# Reading binder edits against an imm11 family protein

A phenylalanine projects from a helix of the target, an imm11 family protein from Pasteurellaceae, and meets all three helices of a 93-residue minibinder. The structures and binding effects described here are model predictions, so experiments might show something different.

Target sequence: MMLYDIDMKTIYGDGYLFTKENKTDLYEIDPEYPNLCKSIGRSDVIRVLNGYFLFSKKLKDILSNDKSFKFNNVNIFYKKKLLSNDYYLVKVTNKIELVDYKNSIITGNPFFDKLVFKLENIEEHALVVSDKDDDYYVYYTENFRELVKSHDIDIDLLEIF

Starting binder: SRKEFLRILVKDLFNQAKRKVRFVLGYDLSPETIEKLRAYSNKVLEKYGVYKKKLAEVPDDEEDEEANELGEEAIEAILEILELARETRRENQ

Folding the sequences together gives this model.
């Protein structure tokens, strides 16, 4: 079984979207990180704070029948000008305790932990894993990879194992 | 607030770094590369630990320049290991 993380080509230097008003429907690009503006309207996936993503309308529509996904439309601004209203904040609600701690190697340095997962066959598109240090973390499945590939979605998936 | 922004960003980057490093450790890496990843990870753990300790001392409704500086130092260390993980992945794909 393979699980995937969304691997963004953007790193800290390319910026993150921020909300100014504690609202889930308004995001503003920090003027110190203008490179994200280049992705708006072109990318199907945009990383935001707290491990959440914005999905394009195209990607949201192919997932619209999957009840484990919740979408909220968002407005994206730069310097008070609307850049897009075609992105959706994604929340995955299918919560599963995936890590098999008995068979995992847990070290004093979490970068060097070797995690073993419990599930052999997962039919869902995405899973939320509980972690003591991370309240929300989403793994994506082979079914998700196949779906996005078949619809020519511009997304990079990082194999977890 | 800047304090709250940094708290969220540092946590997010740290969790990213954990996942990226765990992934590349699945390759057959040279001992030199593993030692470098370990050294960088120890620096991250030190900086993040110092930042979290200071942050816990600051009241929720106050800014603190020292805490913010420590948060930025943690970000720098995290970005270094993220870049090392990215380079390691490129070399082994």
């Amino acid at each position: 079984m393979m699980l995937y993380d969304i691997d963004m080509k953007t790193i800290y230097g390319d910026g993150y979207l921020f909300t100014k008003e504690n609202k889930t429907d308004l995001y503003e690009i920090d003027p110190e990180y203008p490179n994200l503006c280049k992705s708006i309207g072109r990318s199907d996936v945009i990383r935001v704070l707290n491990g959440y993503f914005l999905f394009s309308k195209k990607l949201k529509d192919i997932l619209s029948n999957d009840k484990s996904f919740k979408f909220n439309n968002v407005n994206i601004f730069y310097k008070k000008k609307l850049l897009s209203n075609d992105y959706y904040l994604v929340k995955v609600t299918n919560k599963i305790e995936l890590v098999d701690y008995k068979n995992s190697i847990i070290t004093g340095n979490p970068f060097f932990d070797k995690l073993v997962f419990k599930l052999e066959n997962i039919e869902e598109h995405a899973l939320v894993v509980s972690d003591k240090d991370d309240d929300y973390y989403v793994y994506y499945t082979e079914n998700f990879r196949e779906l996005v590939k078949s619809h020519d979605i511009d997304i990079d998936l990082l194999e977890i194992f | 607030s800047r304090k709250e922004f940094l708290r969220i960003l540092v946590k997010d980057l740290f969790n990213q770094a954990k996942r990226k490093v765990r992934f590349v450790l699945g390759y057959d890496l040279s001992p030199e590369t593993i030692e470098k990843l370990r050294a960088y990870s120890n620096k991250v753990l030190e900086k993040y630990g110092v930042y979290k300790k200071k942050l816990a001392e600051v009241p929720d409704d106050e800014e603190d320049e020292e805490a913010n500086e420590l948060g930025e130092e943690a970000i720098e260390a995290i970005l270094e290991i993220l870049e090392l993980a990215r380079e390691t992945r490129r070399e082994n794909q």

That residue is the target's Phe111. All edits are to the binder, and each mutant is compared with the incumbent, the best design so far.

## What comes of arginine in place of Ala17, lysine of Arg22, methionine of Leu37 and glutamine of Glu83?

Predicted binding diminishes sharply, and the mutant cannot be placed reliably. Ala17 originally lies against target Phe111, where arginine may not fit, while Arg22 bonds to the target's Asp113 and Pro110 backbone. Either disturbance could matter.

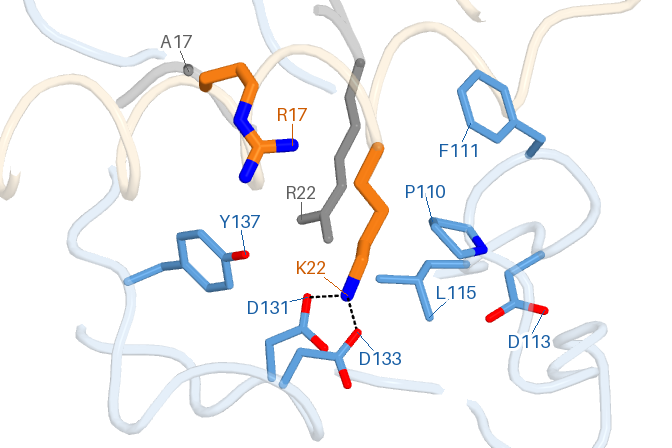
Lysine in place of Arg22 and arginine in place of Ala17, old side chains gray and new orange, with target Pro110, Phe111 and Asp113 in blue. The close-ups each come from a single predicted structure, whose polar contacts are dashed; the text goes by what most predictions agree on, which may be fewer bonds.

## How do arginine in place of Lys20 and glutamine in place of Leu79 fare?

The pair is predicted to boost binding and is carried forward. On helix 1, Arg20 keeps lysine's salt bridge to target Asp7 and also reaches target Asp5 and Leu158. Its broad charged group plausibly suits neighbouring carboxylates, though the effect is not separated from that of Gln79, which largely withdraws from target Tyr12.

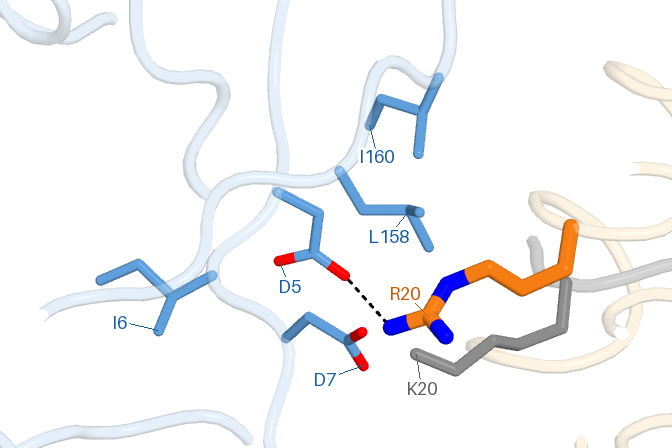
Arginine in place of Lys20, with target Asp5, Asp7 and Leu158.

## What about methionine in place of Leu9, glycine of Asp12, glutamine of Leu82 and histidine of Arg89?

The modelled interaction gets much weaker. The binder shifts, position 9 trades the target's Tyr12, Tyr16 and Leu49 for its Met8, and position 12 loses a salt bridge to target Arg47. Flexible glycine may also unsettle helix 1.

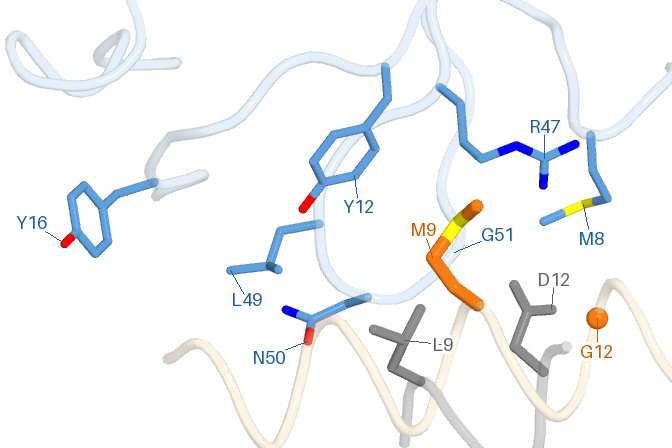
Methionine in place of Leu9 and glycine in place of Asp12, with target Met8, Tyr16 and Arg47.

## What follows from glutamate in place of Asp12, tyrosines of Phe14 and Lys18, and isoleucine of Phe23?

Binding is predicted to diminish. The tyrosines preserve packing against target Phe111, but Ile23 meets target Leu158 instead of the stretch from Glu159 to Phe161. Binder Arg22 also loses its salt bridge to target Asp113, another possible cost.

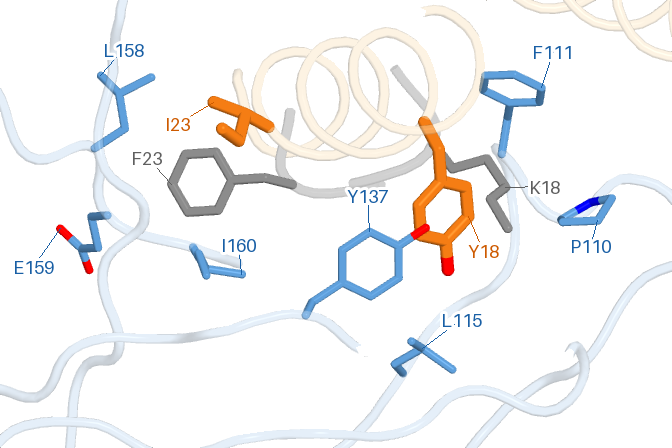
Tyrosine in place of Lys18 and isoleucine in place of Phe23, with target Phe111 and Leu158.

## What happens with tryptophan in place of Arg19 and phenylalanine in place of Val44?

This mutant has a weaker modelled interaction. Trp19 spreads over the target's Leu115, Phe117, Tyr137 and Tyr139 but forfeits a salt bridge to its Asp134. Position 44 stays against target Phe111. The added bulk may be awkward at either site.

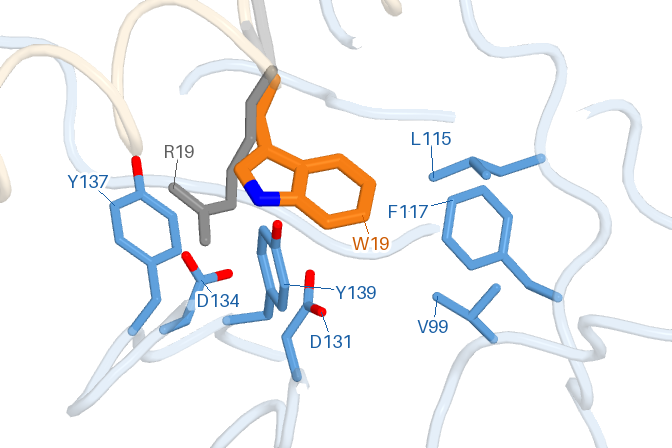
Tryptophan in place of Arg19, with target Leu115, Phe117, Tyr137 and Tyr139.

## What does alanine in place of Ser41 do?

Predicted binding holds about level, and the incumbent stays. This helix 2 position loses its hydrogen bond to target Asn109 while still touching target Phe111, suggesting that the bond adds little.

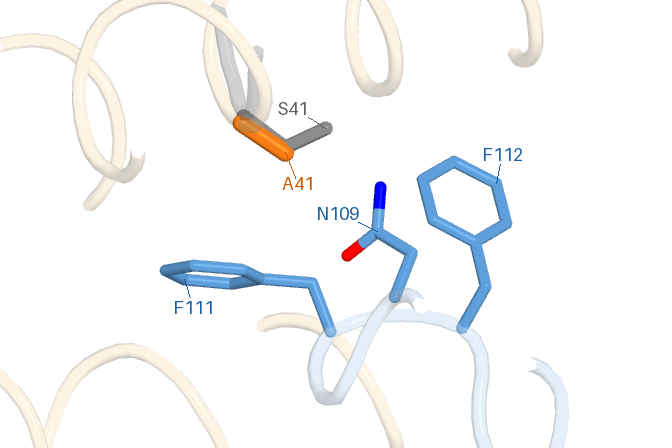
Alanine in place of Ser41, with target Asn109 and Phe111.

## How does glutamine in place of Leu45 fare?

The modelled interaction is essentially unchanged, so leucine remains. Glutamine exchanges packing against the target's Asn109 and Pro110 for a hydrogen bond to that asparagine, and still meets target Phe111. The trade appears even.

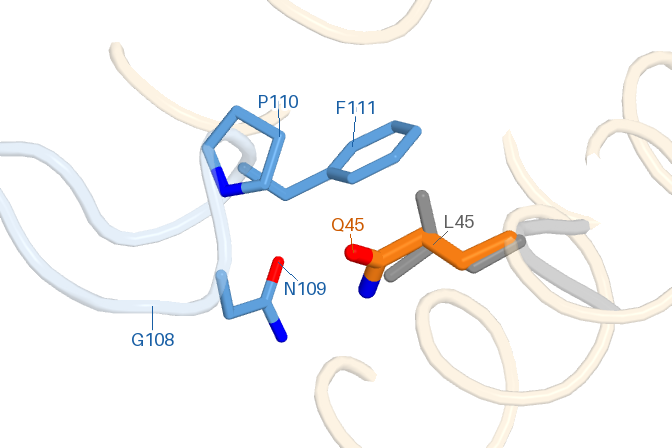
Glutamine in place of Leu45, with target Asn109, Pro110 and Phe111.

## What comes of alanine in place of Ile8?

The edit is predicted to boost binding and joins the incumbent. Alanine stays against target Leu49 but leaves target Asn50. Farther along helix 1, Arg19 gains bonds to target Asp131 and Tyr139. The helix may settle differently, since the local contacts alone do not explain the gain.

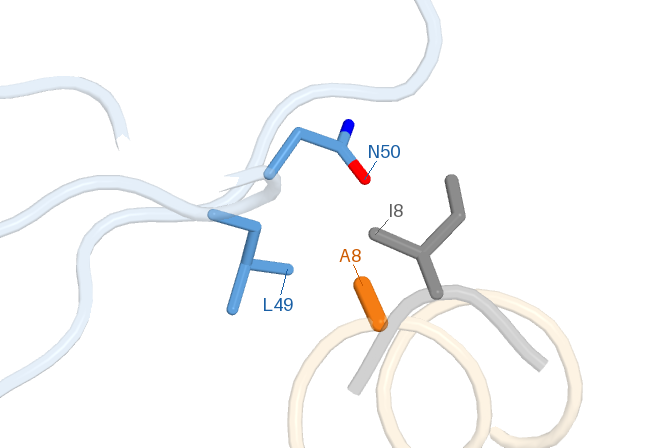
Alanine in place of Ile8, with target Leu49 and Asn50.

## What about arginine in place of Lys11 and glutamate in place of Arg22?

Together they greatly diminish predicted binding. Position 11 loses its salt bridge to target Asp135, and position 22 abandons the target's Pro110 and Asp113 for its Leu115 and Phe161. Glutamate cannot donate a hydrogen bond to a backbone carbonyl, and the aspartate probably repels it.

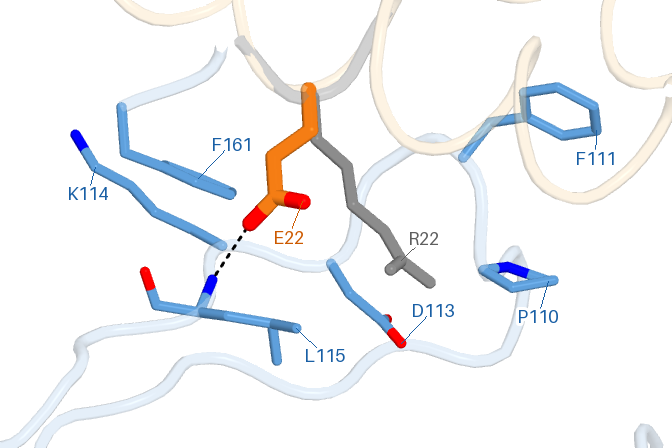
Glutamate in place of Arg22, with target Pro110, Asp113, Leu115 and Phe161.

## What happens with tyrosine in place of Arg20 and asparagine in place of Ile34?

The modelled interaction gets weaker. Tyr20 still touches target Leu158 but, being neutral, cannot form salt bridges with target Asp5 and Asp7. That seems the likelier cause, as position 34 only grazes target Phe112 either way.

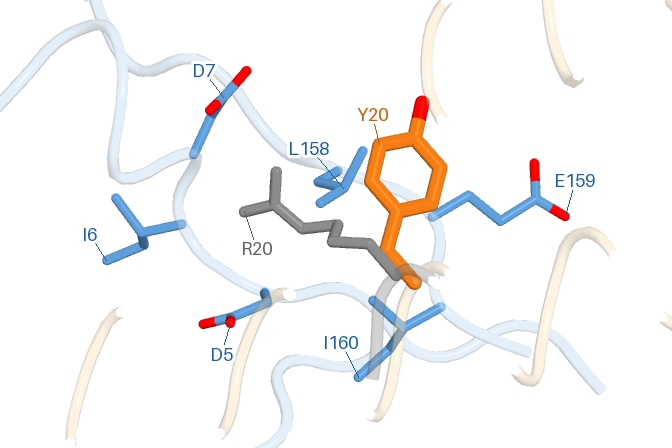
Tyrosine in place of Arg20, with target Asp5, Asp7 and Leu158.

## How do leucine in place of Phe14 and arginine in place of Leu37 fare?

Predicted binding diminishes steeply, and no dependable binding arrangement emerges. In the incumbent, Phe14 rests against target Phe111 and Leu37 skims target Phe112. Removing a ring or introducing charge could each spoil this nonpolar patch.

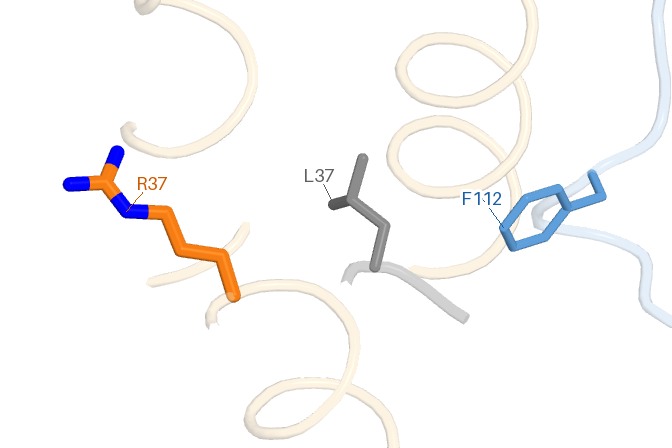
Arginine in place of Leu37, overlaid on the incumbent's pose, with target Phe112.

## What follows from tyrosine in place of Arg19, threonine of Val21, lysine of Leu25 and valine of Ile75?

The result is a far weaker modelled interaction. Tyr19 lies against target Tyr137 and Tyr139 without arginine's salt bridge, Lys25 leaves target Phe112, and Val75 leaves target Tyr12. Thr21 brings a hydroxyl beside target Phe111. Poorer nonpolar coverage probably contributes.

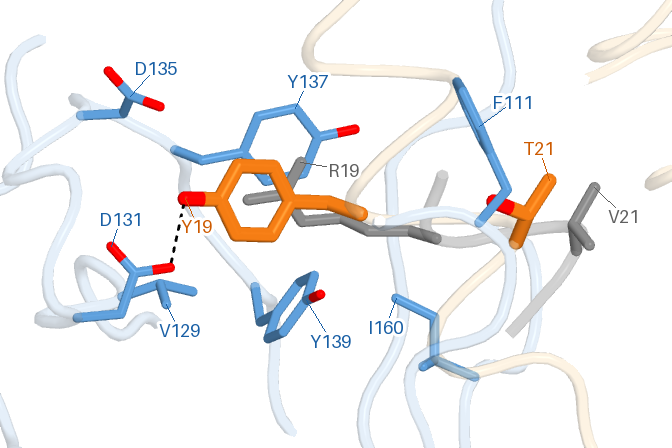
Tyrosine in place of Arg19 and threonine in place of Val21, with target Phe111, Tyr137 and Tyr139.

## What comes of tryptophan in place of Arg2, asparagine of Asp12, glutamate of Gln16 and methionine of Arg19?

These edits are predicted to diminish binding. Glu16 gains a salt bridge to target Arg47, and Met19 reaches target Ile160. However, the edited positions give up hydrogen bonds to the target's Tyr12, Tyr16 and Tyr139 and a salt bridge to its Asp131, perhaps outweighing the gains.

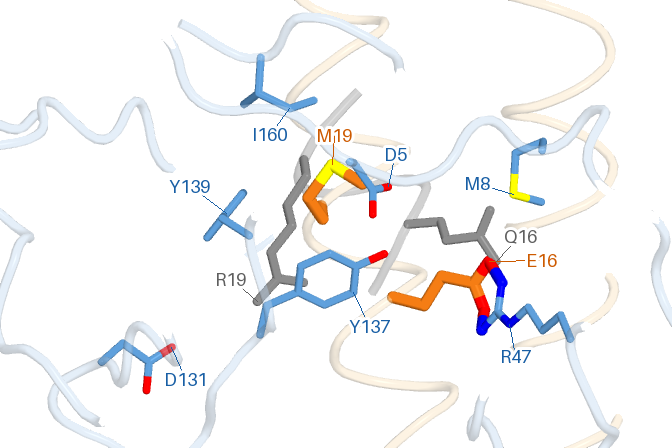
Methionine in place of Arg19 and glutamate in place of Gln16, with target Arg47, Tyr137 and Ile160.

## What about glutamate in place of Arg22 and tyrosine in place of Phe23?

The modelled interaction becomes much weaker. Tyr23 keeps part of the old packing, while Glu22 again loses the target's Pro110 and Asp113. A large drop alongside a different companion edit strengthens the suspicion that charge reversal is responsible.

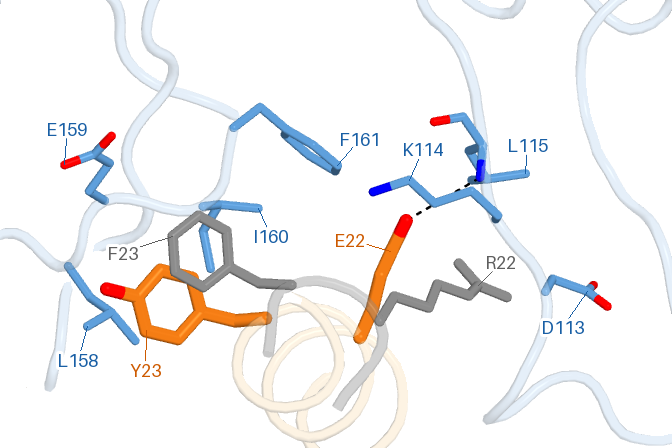
Glutamate in place of Arg22 and tyrosine in place of Phe23, with target Asp113, Ile160 and Phe161.

## What happens with methionine in place of Phe5 and valines in place of Asn15, Arg19 and Leu37?

The modelled interaction gets stronger, and all four edits are kept. Val19 gives up a salt bridge but nestles against the target's Tyr137, Tyr139 and Ile160. Val15 trades a hydrogen bond to target Asp135 for packing, and Val37 sits against target Phe112, which leucine only brushed. Position 5 moves from the target's Tyr12, Phe18 and Leu49 to its Tyr16. Compact nonpolar groups may fit better, though no single edit can take the credit.

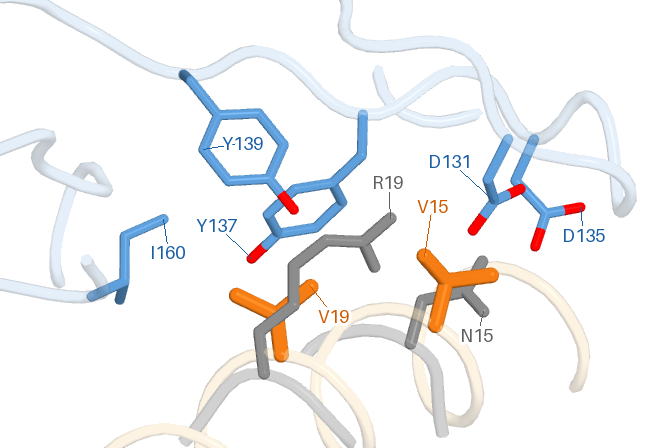
Valines in place of Arg19 and Asn15, with target Asp135, Tyr137, Tyr139 and Ile160.

## What does this target want?

The best design combines Met5, Ala8, Val15, Val19, Arg20, Val37 and Gln79. It is predicted to bind far better than the start, with a confidently modelled interface.

Final binder: SRKEMLRALVKDLFVQAKVRVRFVLGYDLSPETIEKVRAYSNKVLEKYGVYKKKLAEVPDDEEDEEANELGEEAIEAIQEILELARETRRENQ

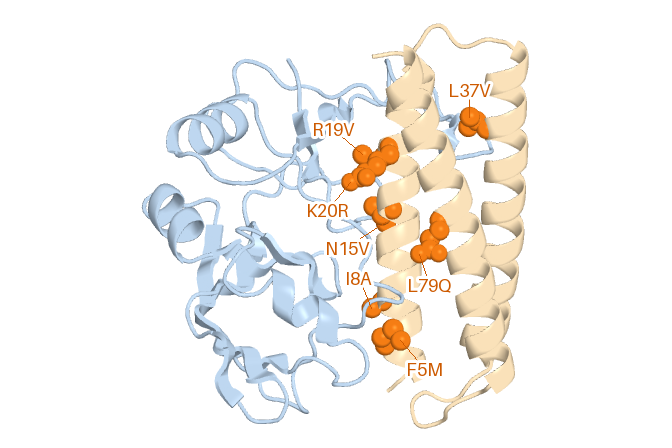
The final complex, target pale blue and binder pale orange, with side chains that differ from the start as orange spheres.

The predictions favor a mostly nonpolar cradle for target Phe111 and Phe112, including binder Phe14, Ala17, Val21, Leu25, Val37 and Val44, with some freedom at positions 41 and 45. They favor positive charge facing the target's aspartates: Arg20 for Asp5 and Asp7, Arg22 for Asp113, and possibly Lys11 for Asp135. Small alanine is preferred to isoleucine at binder position 8, the only gain traced to a single edit. Less certainly, valines at 15 and 19 suit the surface around target Tyr137, and binder Phe23 suits the target's last strand.

The predictions disfavor mutants with glutamate at 22, tyrosine at 20, aromatic bulk at 19, glycine at 12 or new charges within the cradle, although each of these appears only alongside other edits.